Client: The site I want to bind mixes acidic, basic and aromatic side chains across helices and loops. How does one nanobody satisfy them all? The target is a DUF4398 domain-containing protein from Pseudomonadota, possibly just one domain of it.

Target sequence: MSLDYRKECMMNPDVNGTPTYELAETGKHDLASMLACCAAEADSYWRQAEGERQCAAPYYFERAAILLRKAKDYSGEIDICERWKAIANDYKRQPMVKARQAALVHKGPRAEAILARLKKAKELVRKEKVARVKQAR

Starting nanobody: QVQLQESGGGLVQAGGSLRLSCAASGSILSLNETGWYRQAPGKEREFVAAINPFDDINYADSVKGRFTISRDNAKNTVYLQMNSLKPEDTAVYYCAVRRYSSIKYDYWGQGTQVTVSS

Here is the predicted structure of the unmutated complex.
């Protein structure tokens, strides 16, 4: 086993040289860290050539969304869930996914939970706006 | 060089069970998405099951409920438990590691034959 083999097998999106999975090990409860992981995952996904994309990890998007919900930042939660949704919608159209030759990352429980979370976050934003309008009257 | 070694294939009667194993050197299985794929004679290779480092699991519709993928990080091994086997499950089964991120290098095992007789 060569040193080059390890580098190739461990090449993942990174934040300033730190792989996202390492940041998750120590920072899964830290919003800034999870948002940075989401940005790295999204950037790595969209940099791949069209038609040849492997999916981003849904884990970081769910973690960031959970932390945003706890902070009652529903607009931020919508933004991060929408970023995942865009990736998932693009991934399901990749030729290997359509041909049943690639993993169905977009259909796993975590990937689906992010979409359900998005719906709920939109409802919470609408409830806040309705309450503010009623209070202002 | 990545080395993946599949085992556990064989001949089994319909309704039977097999457990496939995929062993790798180093930490490759705990750091990357690992999956099982299969190819029957005259057919395209198809996805069967996958697991990633966060234990996110997904299955092809044709095997959901009958097959279970799992990982043992201590043994650096991924398993495919195949229950209620059908003749249409007959195929060469491949273990593969796909880079979880944007890197396109895929590593494939040599394959193990699974034959399900009626």
């Amino acid at each position: 086993m060569s040193l080059d083999y390890r580098k190739e097998c461990m090449m993942n999106p990174d934040v300033n040289g730190t792989p996202t999975y390492e940041l998750a090990e120590t920072g899964k409860h830290d919003l800034a860290s999870m948002l940075a992981c989401c940005a790295a995952e999204a950037d790595s996904y969209w940099r791949q050539a069209e038609g040849e994309r492997q999916c981003a990890a849904p884990y970081y998007f769910e973690r960031a969304a959970i932390l945003l919900r706890k902070a009652k930042d529903y607009s931020g939660e919508i933004d991060i869930c929408e970023r995942w949704k865009a990736i998932a919608n693009d991934y399901k159209r990749q030729p290997m996914v359509k041909a049943r030759q690639a993993a169905l990352v977009h259909k796993g429980p975590r990937a689906e939970a992010i979409l359900a979370r998005l719906k709920k976050a939109k409802e919470l934003v609408r409830k806040e706006k309705v309450a503010r309008v009623k209070q202002a009257r | 060089q990545v080395q993946l070694q599949e085992s556990g294939g064989g001949l089994v009667q319909a309704g039977g069970s097999l457990r496939l194993s995929c062993a790798a050197s180093g930490s490759i299985l705990s750091l990357n998405e690992t999956g099982w794929y299969r190819q029957a004679p005259g057919k395209e290779r198809e996805f069967v099951a996958a697991i990633n480092p966060f234990d996110d699991i997904n299955y092809a519709d044709s095997v959901k409920g009958r097959f279970t993928i799992s990982r043992d990080n201590a043994k650096n091994t991924v398993y495919l438990q195949m229950n209620s086997l059908k003749p249409e499950d007959t195929a060469v089964y491949y273990c593969a590691v796909r880079r979880y991120s944007s890197i396109k290098y895929d590593y494939w095992g040599q394959g193990t034959q699974v034959t399900v007789s009626s």

Consultant: It has to pair charges, cover nonpolar surface and offer hydrogen bonds in a single pose. Every structure and binding effect here comes from computation, with nothing measured. Numbering runs sequentially along each chain, without an antibody scheme, and mutations are always in the binder.

Client: Take N32Y/P53V, in CDR1 and CDR2. Neither original residue keeps a steady hold on the target.

Consultant: That is a large predicted loss. The replacements find no steady partner either, but the pose moves: binder L31 leaves target Y21, and binder D106 comes near the like-charged target E8. The mutations may act indirectly, through loop shape.

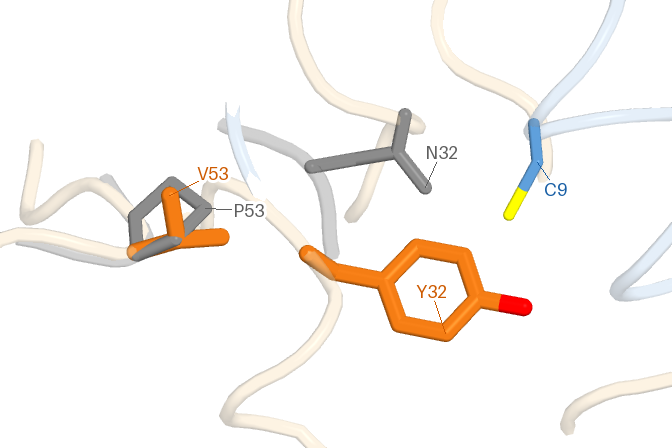
N32Y/P53V near target C9, with old side chains gray, new ones orange and target residues blue. These views use one predicted model apiece and draw its polar contacts as dashes; some don't hold up in repeat predictions, and the text doesn't count them.

Client: What about D56S/Y107D? In CDR2, D56 lies against target R110 and forms a salt bridge with it, while Y107 in CDR3 grazes target E8.

Consultant: It ranks far worse, with no reliable pose. Serine gives up the charge pairing and the new aspartate could repel E8, so either might be responsible.

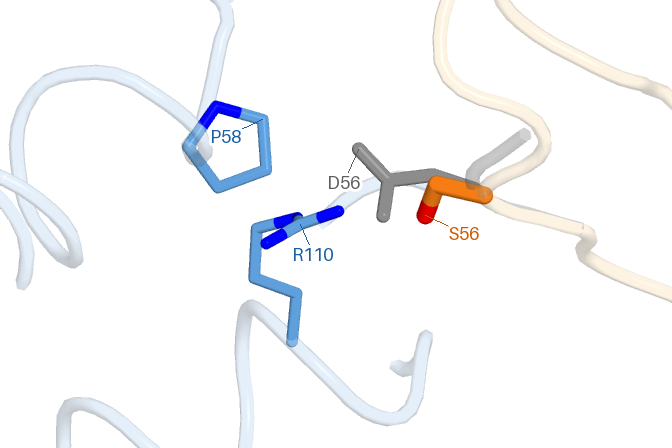
D56S overlaid on the earlier pose, with target P58 and R110.

Client: And Y59P/R99H? Binder Y59 brushes target L104. R99, in CDR3, hydrogen-bonds to the backbone of target E8 and rests on M11.

Consultant: The pair is predicted to be strongly deleterious, and its placement is uncertain. Histidine lacks arginine's reach, and proline may distort the strand leaving CDR2.

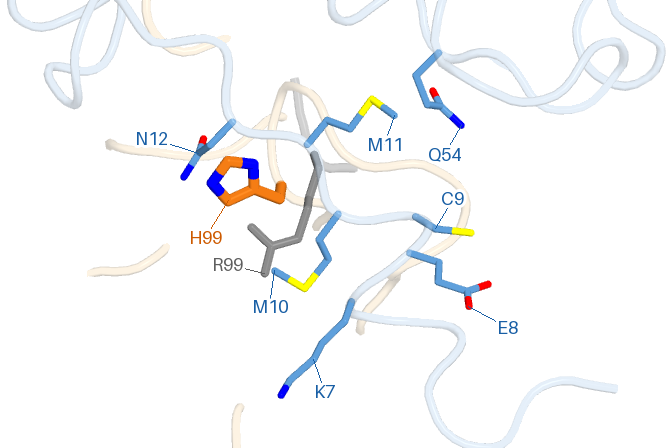
R99H with target K7, E8, C9, M10, M11, N12 and Q54.

Client: How does I28F/F54I fare? I28 has no lasting contact. F54, in CDR2, sits against target Y59 and Y60, and its backbone bonds to R110.

Consultant: Far worse in the ranking, with no dependable binding mode. A branched isoleucine probably fits those tyrosines less well than a flat ring, though I28F could also contribute.

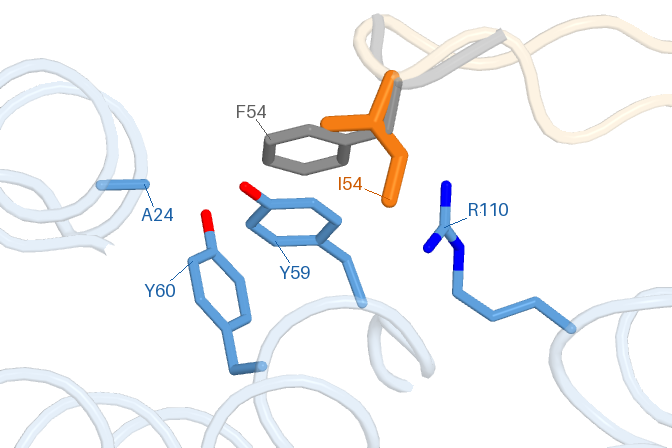
F54I overlaid on the earlier pose, with target A24, Y59, Y60 and R110.

Client: Consider E33L/R99L. E33, in CDR1, skims target A103 and V105, and R99 holds the E8 backbone and M11.

Consultant: The predicted loss is large, and no convincing pose emerges. Leucine could cover methionine, but its side chain cannot donate arginine's hydrogen bond. Removing two charges may also disturb the loops themselves.

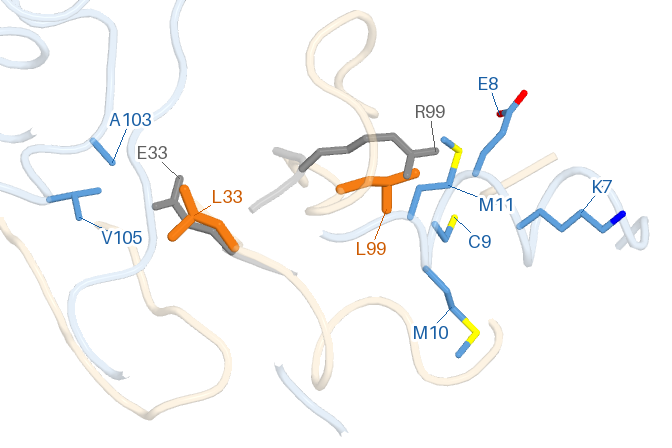
R99L/E33L overlaid on the earlier pose, with target K7 through M11, A103 and V105.

Client: What of L31Y/D56Y? L31 leans on target Y21, and D56 pairs with R110.

Consultant: This candidate is predicted to be very damaging, leaving the pose unresolved. Tyrosine can stack on arginine but cannot balance its charge, and both new rings may crowd the interface.

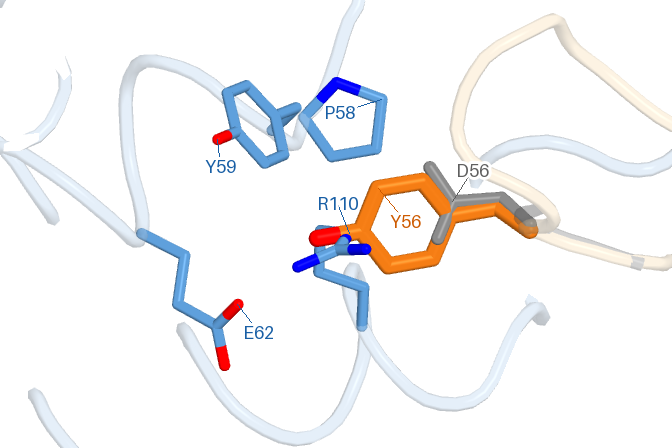
D56Y overlaid on the earlier pose, with target P58, Y59, E62 and R110.

Client: Suppose we take N32Y/D106R. N32 has no stable partner, and D106, in CDR3, hydrogen-bonds to target Q54.

Consultant: It ranks worse. The binder shifts, Y32 still engages nothing, and R106 only grazes target E8. The Q54 bond appears to go without a firm replacement.

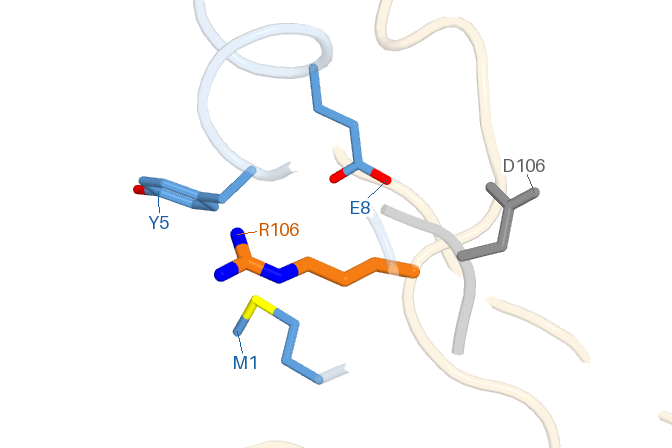
D106R with target M1, Y5 and E8, the old binder overlaid on the new pose.

Client: What happens with R98P/Y100F in CDR3? R98 lightly touches target Q54, M96 and Q101, while Y100 rests on A57.

Consultant: A large predicted loss, without a trustworthy pose. Phenylalanine removes only a hydroxyl, whereas proline constrains the base of the loop. I suspect the proline, but the pair cannot settle that.

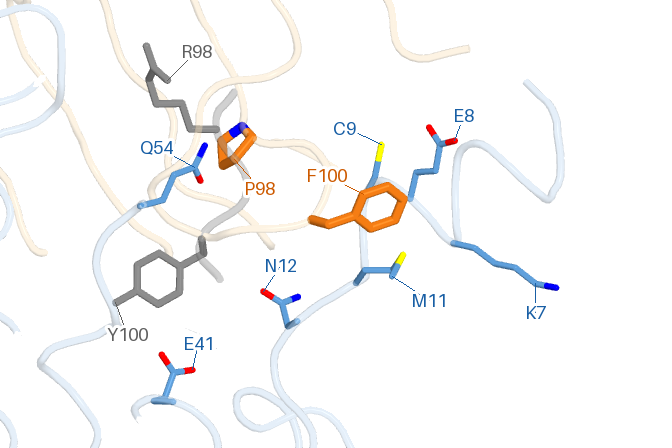
Y100F/R98P overlaid on the earlier pose, with target K7, E8, C9, M11, N12, E41 and Q54.

Client: And Y100S/D106R, changing the residues that meet target A57 and Q54?

Consultant: That is a predicted gain, and it becomes the current lead. S100 just brushes target N12, P13 and E41, and R106 forms a salt bridge with E8. Binder R99 now lies against target Y21 and hydrogen-bonds to it, while binder I103 reaches N12. Since D106R ranks worse alongside N32Y, context matters; perhaps the small serine lets CDR3 settle differently.

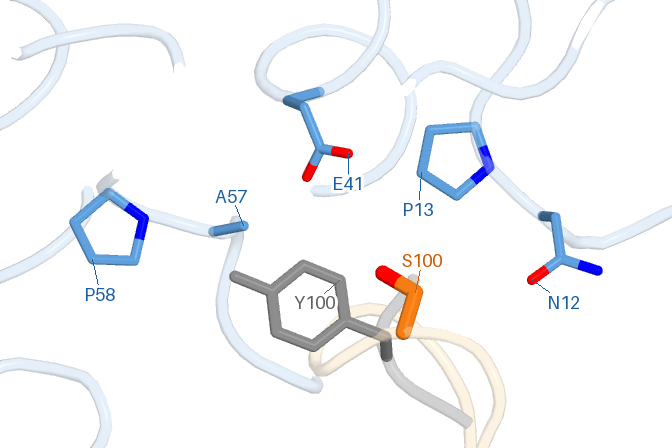
Y100S with target N12, P13, E41, A57 and P58.

Client: On that lead, how about D56W/I103S? D56 bridges to target R110, and I103, in CDR3, covers M11 and N12.

Consultant: It is predicted to be highly deleterious, with no settled pose. Tryptophan puts bulk where a small acid meets arginine, and serine removes nonpolar cover from M11. Both are plausible costs.

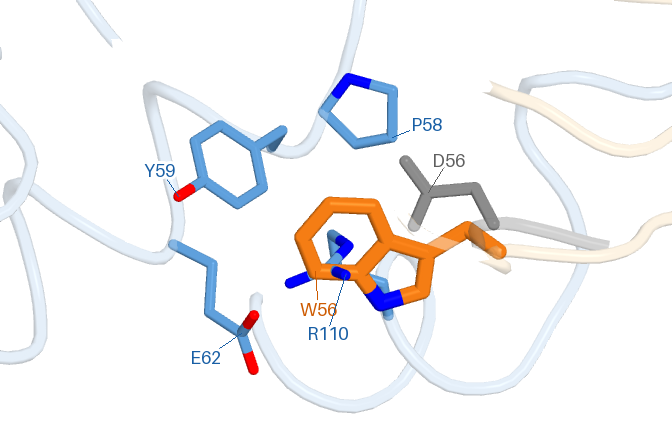
D56W overlaid on the earlier pose, with target P58, Y59, E62 and R110.

Client: Now F54W/Y59L. F54 contacts target Y21, A24, Y59 and Y60, with its backbone bond to R110. Binder Y59 hardly meets target L104.

Consultant: This ranks far below the current lead. W54 keeps the three tyrosines but loses A24 and the R110 bond, while L59 still only skims L104. The pose moves, and binder R99 loses its contact with N12 and its bond to Y21. The larger ring may be too much for that space.

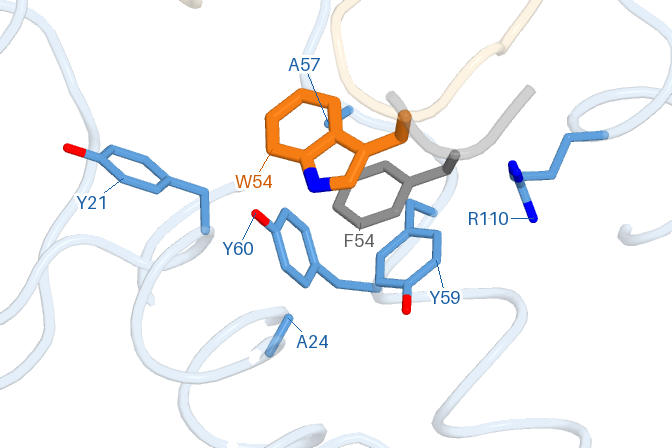
F54W with target Y21, A24, A57, Y59, Y60 and R110.

Client: What does N58M/S100W do? N58, in CDR2, lies against target L104 and bonds to its backbone. S100 brushes N12, P13 and E41.

Consultant: It brings a large predicted loss. M58 touches L104 and V105 without the hydrogen bond, and W100 rests on A57. As the binder shifts, its F54 leaves target A24, and its R99 and I103 leave N12. Added nonpolar contact seems a poor trade for the earlier fit.

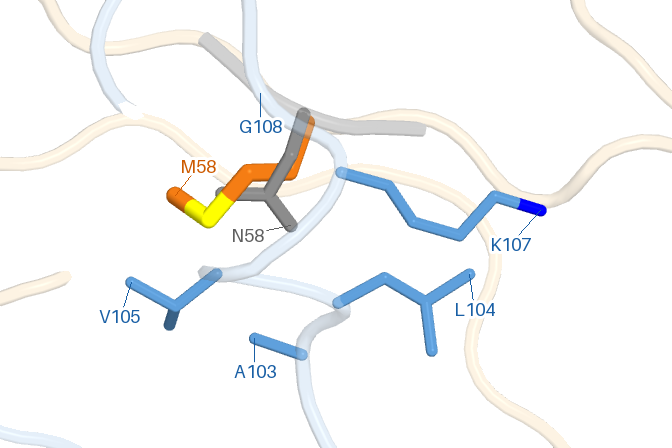
N58M with target A103, L104, V105, K107 and G108.

Client: And P53R/I103Y? P53 has no steady contact, and I103 covers target M11 and N12.

Consultant: The pair is predicted to be beneficial and becomes the current lead. R53 lies against target Y21, Y103 against E8 and M11, and binder Y107 also settles on E8. The contacts of F54 with A24 and R99 with N12 drop out. Arginine suits an aromatic face and tyrosine offers a broad surface, so either could help.

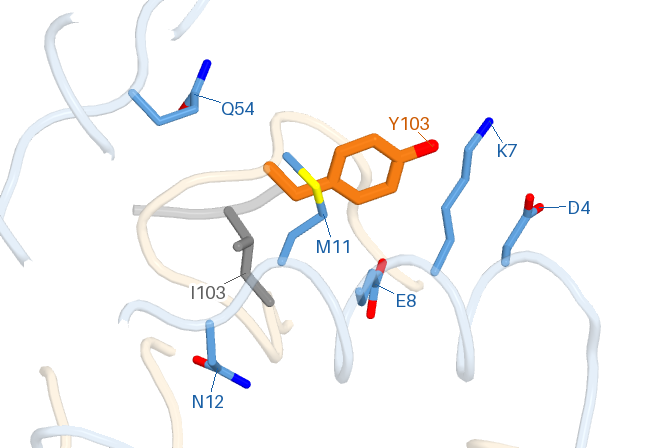
I103Y with target D4, K7, E8, M11, N12 and Q54.

Client: From there, what about F54A/N58Y? F54 meets target Y59, Y60 and R110, and N58 holds the L104 backbone.

Consultant: It is predicted to be severely damaging. A54 keeps only target Y59, and Y58 touches L104 and V105 with no hydrogen bond. In the shifted pose, binder D56 no longer lies against R110, and binder Y103 trades M11 for Q54. Two anchors are probably weakened together.

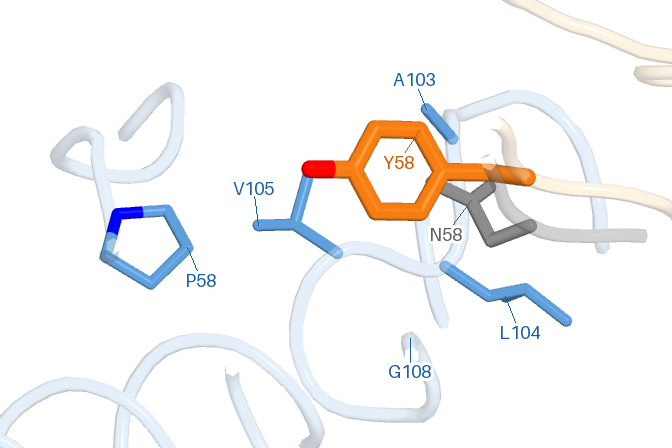
N58Y with target P58, A103, L104, V105 and G108.

Client: Take D56Q/S100K. D56 pairs with target R110. In this lead, S100 nestles against M11 and N12 and bonds to their backbones.

Consultant: That ranks far worse, and no pose is credible. Glutamine is longer than aspartate and neutral, while lysine may not fit where serine approaches the backbone so closely.

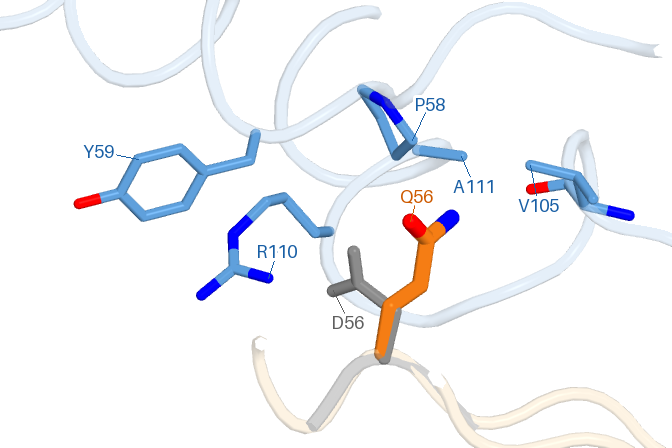
D56Q overlaid on the earlier pose, with target P58, Y59, V105, R110 and A111.

Client: What about R98T/S100A? R98 now rests on target Q54 and hydrogen-bonds to it, and S100 holds M11 and N12.

Consultant: The predicted loss is large. Neither replacement keeps a steady contact, and the pose slips, costing binder N58 its L104 bond and binder Y107 its E8 contact. Threonine is probably too short to reach Q54, and alanine lacks a hydroxyl, so smallness alone may not suffice at position 100.

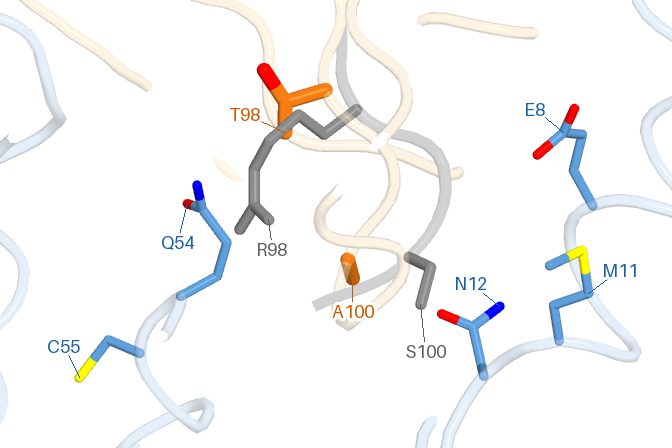
S100A/R98T with target E8, M11, N12, Q54 and C55.

Client: How about N52D/I57T in CDR2? N52 has no lasting partner, and I57 skims target G108 and P109.

Consultant: It is predicted to be advantageous and takes over as the current lead. D52 still has no steady partner, and T57 skims the same residues. Binder D56 exchanges its salt bridge to target R110 for a hydrogen bond to that residue's backbone. These contacts do not explain the gain.

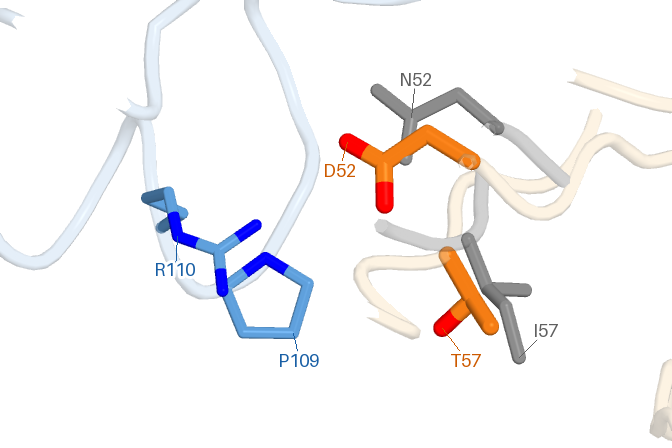
I57T/N52D with target P109 and R110.

Client: And R53P/S100Y, restoring two starting residues? R53 lies on target Y21, while S100 has no steady contact in this lead.

Consultant: It ranks worse. P53 engages nothing steadily and Y100 only brushes target N12, although binder L31 regains Y21 and binder R98 rests on Q54. Losing arginine's contact or crowding CDR3 could account for it.

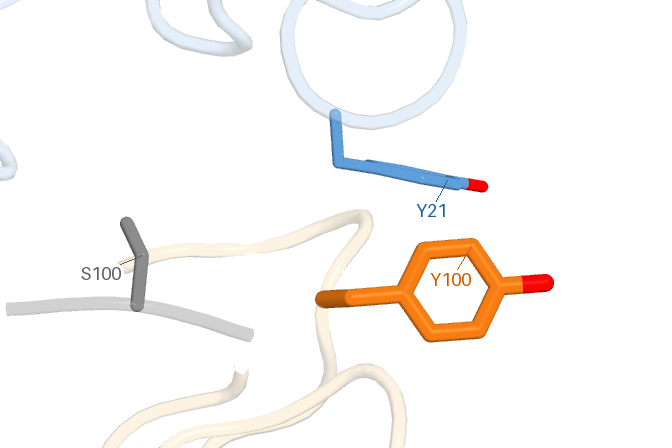
S100Y with target Y21, the old binder overlaid on the new pose.

Client: Which design comes out best overall?

Consultant: The one carrying N52D/P53R/I57T/Y100S/I103Y/D106R. It ranks far better than the start, and its predicted interface is confident.

Final nanobody: QVQLQESGGGLVQAGGSLRLSCAASGSILSLNETGWYRQAPGKEREFVAAIDRFDDTNYADSVKGRFTISRDNAKNTVYLQMNSLKPEDTAVYYCAVRRSSSYKYRYWGQGTQVTVSS

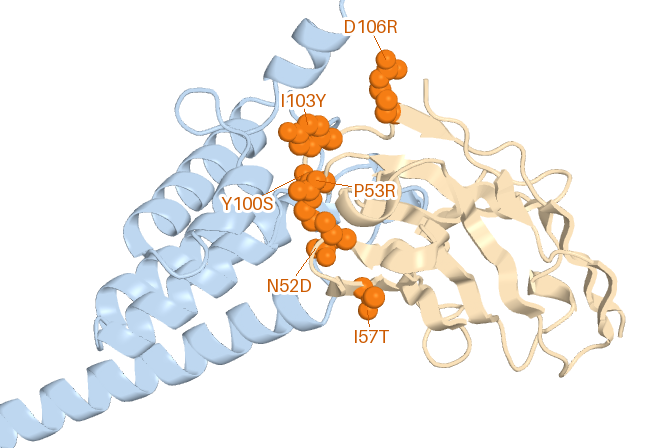
The whole final complex, with the target pale blue, the binder pale orange and side chains that differ from the start as orange spheres.

Client: So what does this target want from a binder?

Consultant: In CDR2, the predictions favor a medium-sized aromatic, F54, against target A24, Y59 and Y60. They favor a short acid, D56, beside target R110, though its salt bridge need not persist, and an amide, N58, bonding to the L104 backbone. Binder R53 and R99 supply long, flat-tipped side chains against target Y21.

In CDR3, the modelled interface relies on polar groups. Binder R98 bonds to target Q54, with binder K104 alongside. Binder S101 bonds to the backbones of target C55 and A57, and binder S102 to E41 and the C55 backbone. Serine is favored at binder position 100, perhaps for loop fit. Binder Y103 and R106 arrive with predicted gains, but their E8 contacts are not prominent in the final model.

The framework contributes too, although these positions are untested. Binder F47 covers target A102, A103 and L104 and pairs backbones with R100, while binder E46 and D61 form salt bridges with target R100 and K107.

Every mutation comes in a pair, so individual credit stays uncertain. Still, the predictions argue against resizing binder F54, removing the acid at 56, trading the hydrogen bond at 58 for bulk, shortening R98 or R99, and placing a large side chain at 100.